The starting design was a 77-residue minibinder against a contractile injection system tape measure protein from Kordiimonadales. All structures and binding effects described here were computed, not measured.

Target sequence: MQKKTDEPAAGPKQAPTAPLSAPELKAKLARFYDRFTDEASVQRAVREQLSVRRSIDPAKEAEPKAAKRPATSAGLVLIAPYLPVFLRNLGLLSPTGTFEGNGATKAAMTLHFLATGRDAETGDDLFFIQHLLGVDHDNGERLPVPAPHKDEAERLLGSIIANWPAAQSLKVAGLREAMLQRGGILEKASDTDQLQVSPHPIDVLLSSIPWGFGAVYHPWMARPMVVDWP

Starting binder: MSKYKISKESYKKIKEIFKKMGVPLDLPEEDEDGYSSLYSHIYMNYLRPIFFYSEDSPLGIDDNKYIQKILDILEKE

The binder's second helix formed the center of the interface. Its Y39 and Y43 lay against target F32 and F36, while its Y53 reached a largely hydrophobic patch around target V85, F86 and L156. The third helix covered target L25, L29 and F32 and formed salt bridges with target K28 and R88. This design was the first baseline, the standard each mutant had to beat.

## Mutant 1: R48T

The binder's second helix received R48T, and the predicted outcome was a steep decline in binding. The arginine had hydrogen-bonded to target N163, whereas the mutant could not be placed reliably on the target. Threonine probably lacked the reach to stand in for it.

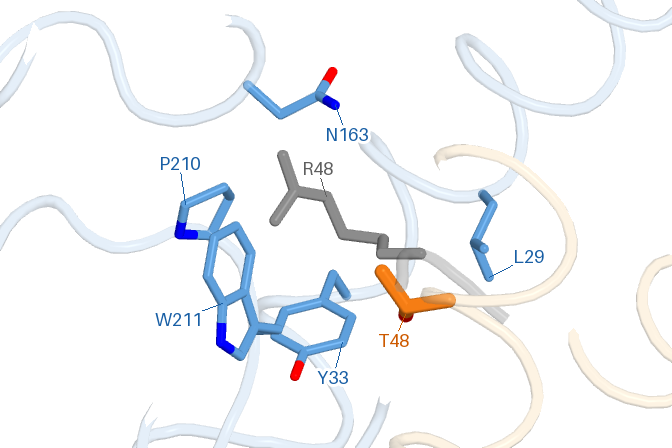
R48T near target L29, N163 and P210, with the old side chain in gray, the new one in orange and target residues in blue. Only one of the repeated predictions is pictured each time, with dashes for its possible hydrogen bonds; the text follows the consensus of the predictions, so the two can differ.

## Mutant 2: E30L

Within a binder loop, E30L sharply decreased predicted affinity. The glutamate had made no lasting contact with the target, yet no dependable binding mode remained. The contacts did not explain this loss.

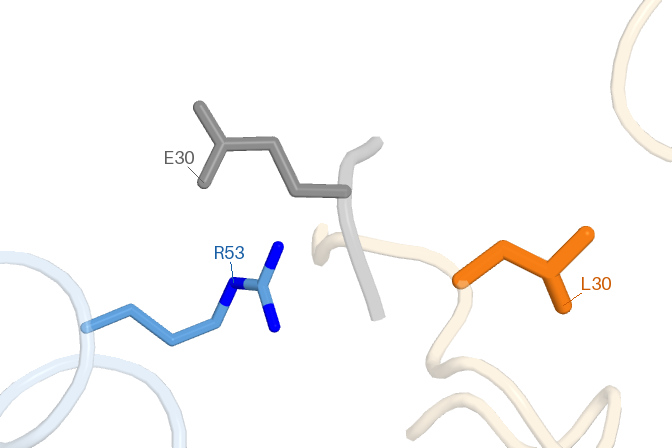
E30L overlaid on the baseline pose, near target R53.

## Mutant 3: Y53K

With Y53K, modelled binding came out far weaker than the baseline's. This second-helix tyrosine had rested against target Y82, V85, F86 and L156 and hydrogen-bonded to target E152. Lysine yielded no credible complex, suggesting that a charge complementary to the glutamate could not replace the ring.

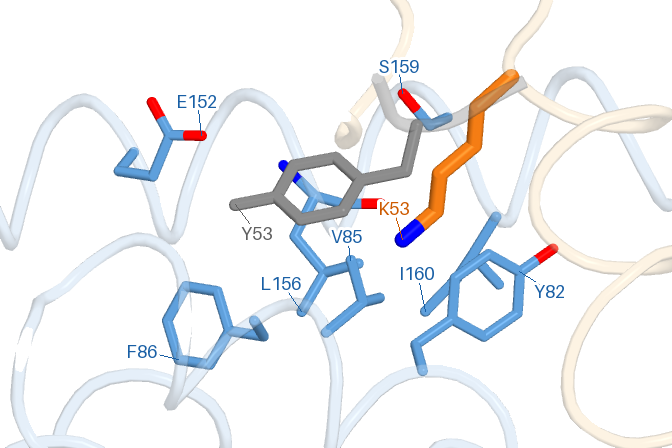
Y53K overlaid on the baseline pose, among target Y82, V85, F86, E152 and L156.

## Mutant 4: S40A

S40A was made early in the second helix, and predicted binding improved. Serine had touched target F36 and V42, while alanine kept only F36. Removing a hydroxyl plausibly suited these nonpolar neighbors, since burying an unpaired polar group is costly. This mutant became the baseline.

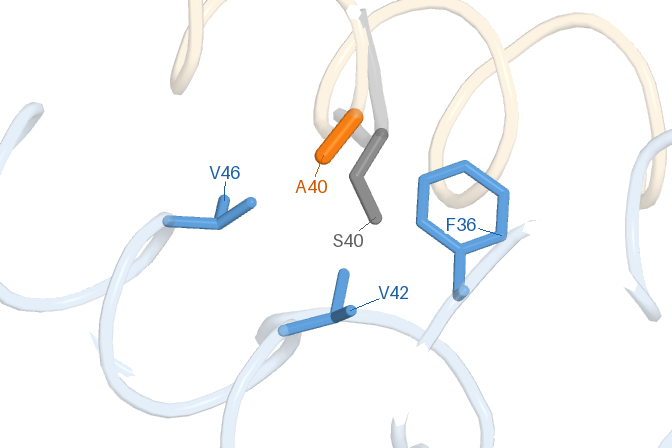
S40A beside target F36, V42 and V46.

## Mutant 5: E30P

The loop mutation E30P greatly reduced computed affinity. In this baseline the glutamate only grazed target Q49, but proline left the binder without a reliable placement. Both leucine and proline removed a negative charge, which may have mattered to the loop or to nearby target R53.

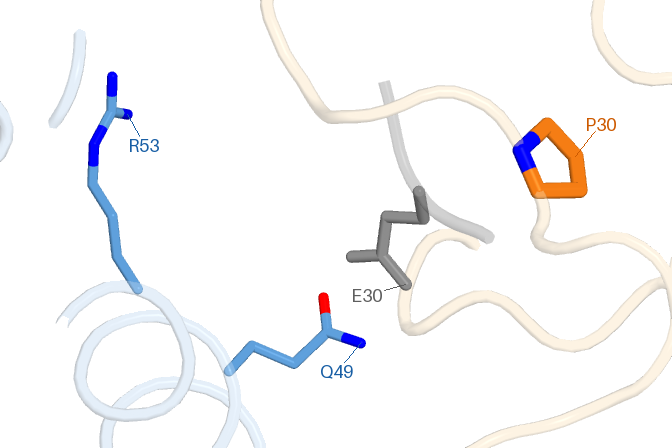
E30P near target Q49 and R53.

## Mutant 6: N64Q

With N64Q in the third helix, predicted binding came out stronger than the baseline's. Both amides lay against target L25, so the longer side chain may have acted by adjusting the wider fit. Binder R48 gained a hydrogen bond to the backbone of target P210, and binder P49 and F52 met target W211 and P210, respectively, although binder M44 and L59 lost contacts. N64Q was carried forward with S40A.

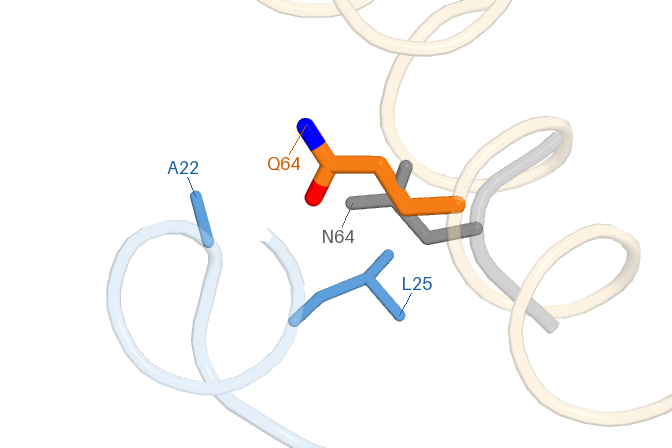
N64Q beside target A22 and L25.

## Mutant 7: D56V

D56V was introduced at the end of the second helix, and the computed result was a decline in binding. A hydrogen bond to target S159 gave way to packing against target R155. The binder also shifted, and its V23 lost target V85 and R88. The new packing apparently did not repay these losses.

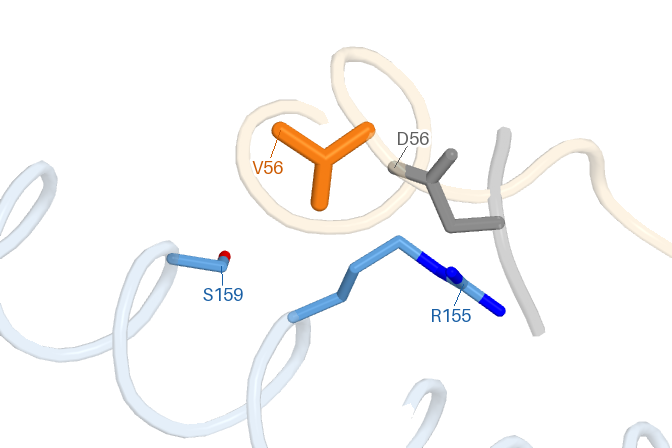
D56V near target R155 and S159, with the old binder overlaid on the new pose.

## Mutant 8: D63N

Within the third helix, D63N markedly lowered predicted affinity. Aspartate had formed a salt bridge with target R88, while asparagine merely brushed target V85. Binder V23 also lost contact with that arginine. Because aspartate and asparagine are similar in size, the missing charge was the likely cause.

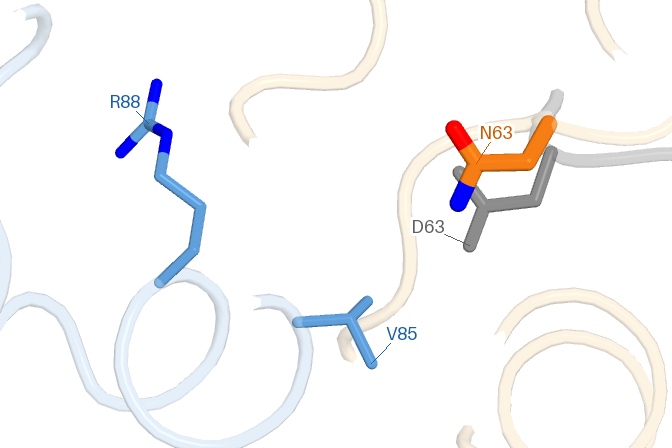
D63N beside target V85 and R88.

## Mutant 9: V23L+D31E+D56V

With V23L+D31E+D56V, modelled binding was stronger than the baseline's. In the binder loop, L23 kept valine's contacts with target P84, V85 and R88, and E31 gave up a marginal contact with target Q49. Binder V56 packed against target R155 and S159 in place of the S159 hydrogen bond.

Since D56V alone had been unfavorable, its companions presumably changed the balance, perhaps through leucine's extra bulk, but neither was tested separately. All three entered the baseline.

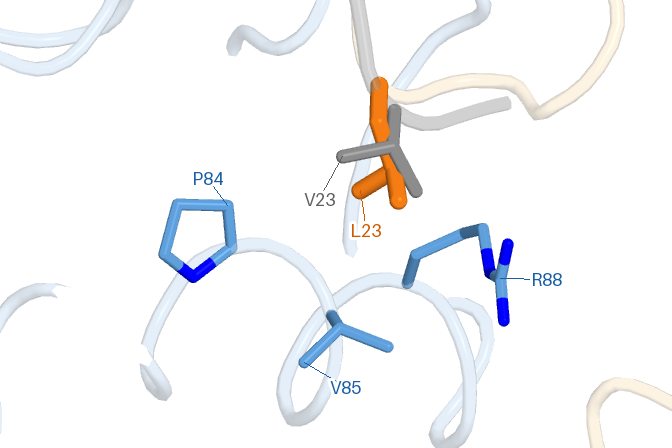
V23L against target P84, V85 and R88.

## Mutant 10: Y4I+H41E+N45S

The binder received Y4I+H41E+N45S, and predicted binding declined. Near its N-terminus, position 4 moved from target R35 to F36. In its second helix, position 41 traded target L50 for F36 and V42, while S45 lost asparagine's hydrogen bond to the backbone of target G212 and only skimmed target Y33 and P81. The whole binder shifted, and no single mutation could be blamed.

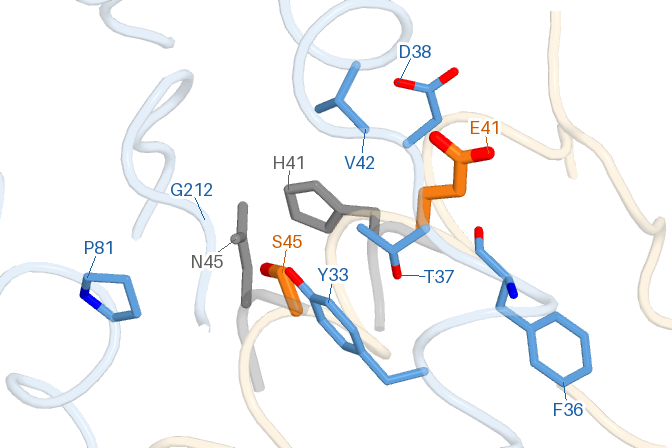
H41E+N45S among target Y33, F36, V42, P81 and G212.

## Mutant 11: P28K

In the binder loop, P28K greatly decreased expected affinity. Neither side chain held a steady target contact, but the binder moved and its L23 lost target V85 and R88. Proline's rigid ring may have been holding the loop in a useful shape.

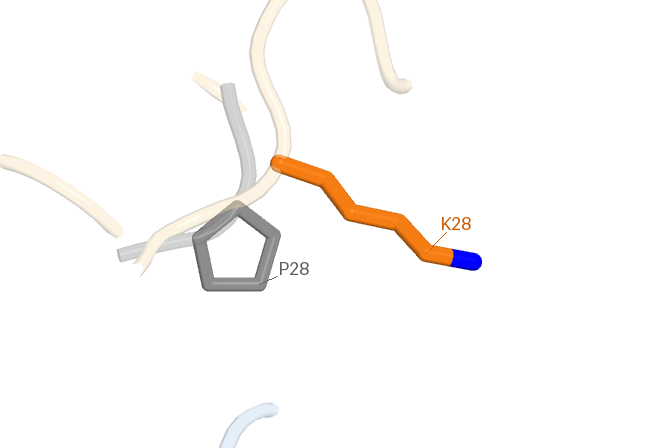
P28K with the old binder overlaid on the new pose and no target residue close enough to draw.

## Mutant 12: L38P+Y53H+I67R

With L38P+Y53H+I67R, computed binding fell far below the baseline's. Binder L38 had contacted target Q49, binder Y53 the patch around target F86, and binder I67 target L25. No trustworthy complex emerged afterward. A proline in a helix, a smaller ring and a charge against leucine were all plausible, inseparable causes.

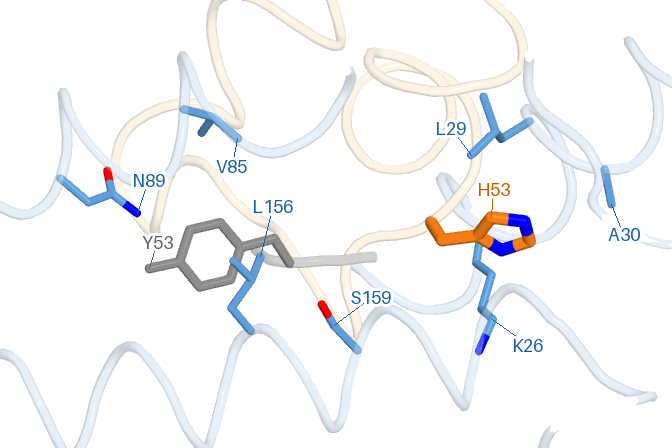
Y53H overlaid on the baseline pose, near target V85, N89 and L156.

## Mutant 13: F51I+L59Y+L74Q

F51I+L59Y+L74Q changed the second helix, the following loop and the third helix, and the predicted outcome was a large decline. Binder F51 had covered target L25, K26 and L29, binder L59 had met target N89 and E152, and binder L74 had lain on target F32. The mutant's placement was uncertain. Lost hydrophobic packing or crowding by tyrosine could have contributed.

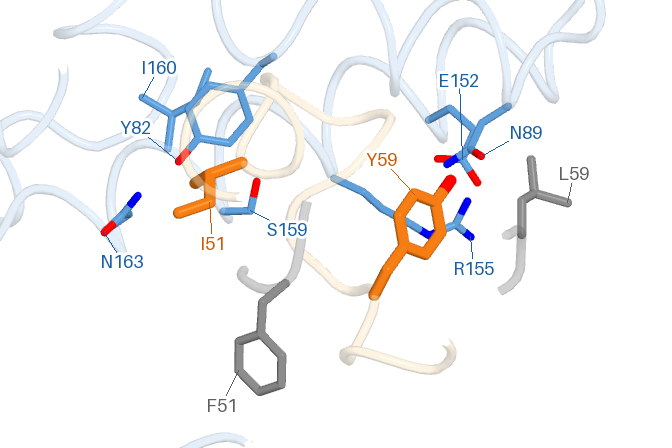
F51I+L59Y overlaid on the baseline pose, with target Y82, N89, E152 and R155.

## Mutant 14: H41E

On its own, H41E in the second helix sharply reduced modelled affinity. Histidine had packed against target L50, which glutamate scarcely reached, and the binder shifted, its L23 losing target V85 and R88. A carboxylate probably suited this nonpolar spot poorly. The contacts left unclear why Y4I+H41E+N45S had suffered less.

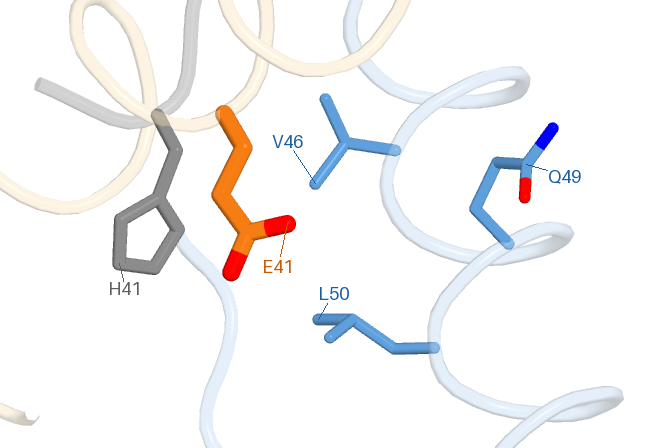
H41E near target V46, Q49 and L50.

## Mutant 15: P49A

With P49A in the second helix, predicted binding came out about equal to the baseline's. Alanine kept the contacts with target P81 and Y82, although the binder shifted, gaining target P95 through its P24 and losing target Q49 from its S37 and L38. A small nonpolar side chain seemed sufficient, but the baseline retained proline.

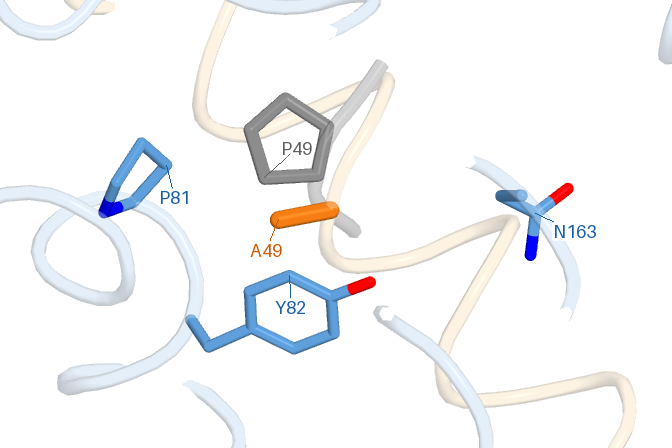
P49A beside target P81, Y82 and N163.

## Mutant 16: Y53R

The binder received Y53R, and the computed outcome was a severe decline in binding. Tyrosine had contacted target V85, F86, N89 and L156 and hydrogen-bonded to target E152. Arginine, like lysine, gave no reliable complex, again suggesting that a flexible cation was a poor match for this patch.

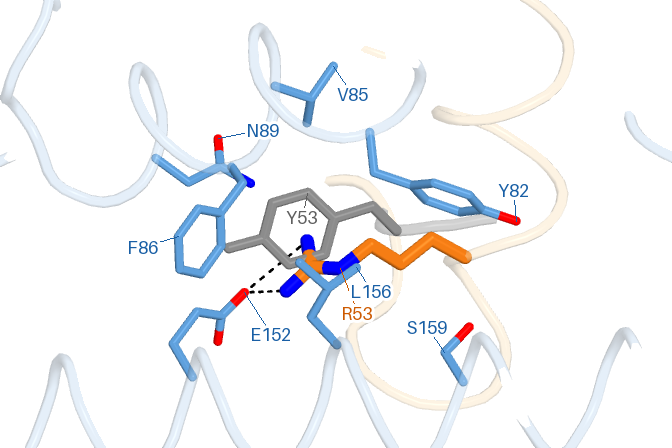
Y53R among target V85, F86, N89, E152 and L156.

## The resulting design

The best design was mutant 9, carrying V23L+D31E+S40A+D56V+N64Q. It was predicted to bind far better than the starting design, with a confidently modelled interface.

Final binder: MSKYKISKESYKKIKEIFKKMGLPLDLPEEEEDGYSSLYAHIYMNYLRPIFFYSEVSPLGIDDQKYIQKILDILEKE

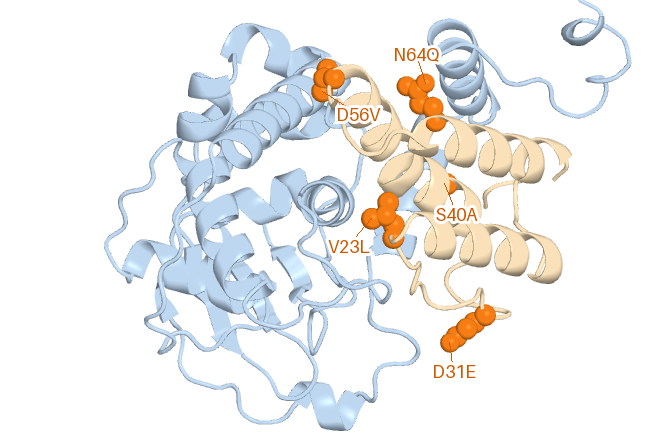
The final complex, with the target in pale blue, the binder in pale orange and the side chains of V23L+D31E+S40A+D56V+N64Q as orange spheres.

## What the predictions favored

The favored interface was hydrophobic with polar anchors. Binder Y39, Y43, F51, I67, L71 and L74 covered the target surface from L25 to F36, though none was mutated alone. Single mutations supported keeping the binder's aromatic Y53 by target F86 and E152, its acidic D63 opposite target R88, its H41 against target L50, and its long R48. They also favored a small nonpolar alanine at binder position 40 and glutamine at 64, while 49 accepted proline or alanine. Valine at binder position 56 was favored only in the company of L23 and E31.

The predictions argued against lysine or arginine at binder position 53, glutamate at 41, threonine at 48 and neutralizing D63. They also favored leaving the binder's loop residues P28 and E30 alone, even though neither contacted the target steadily in the final design.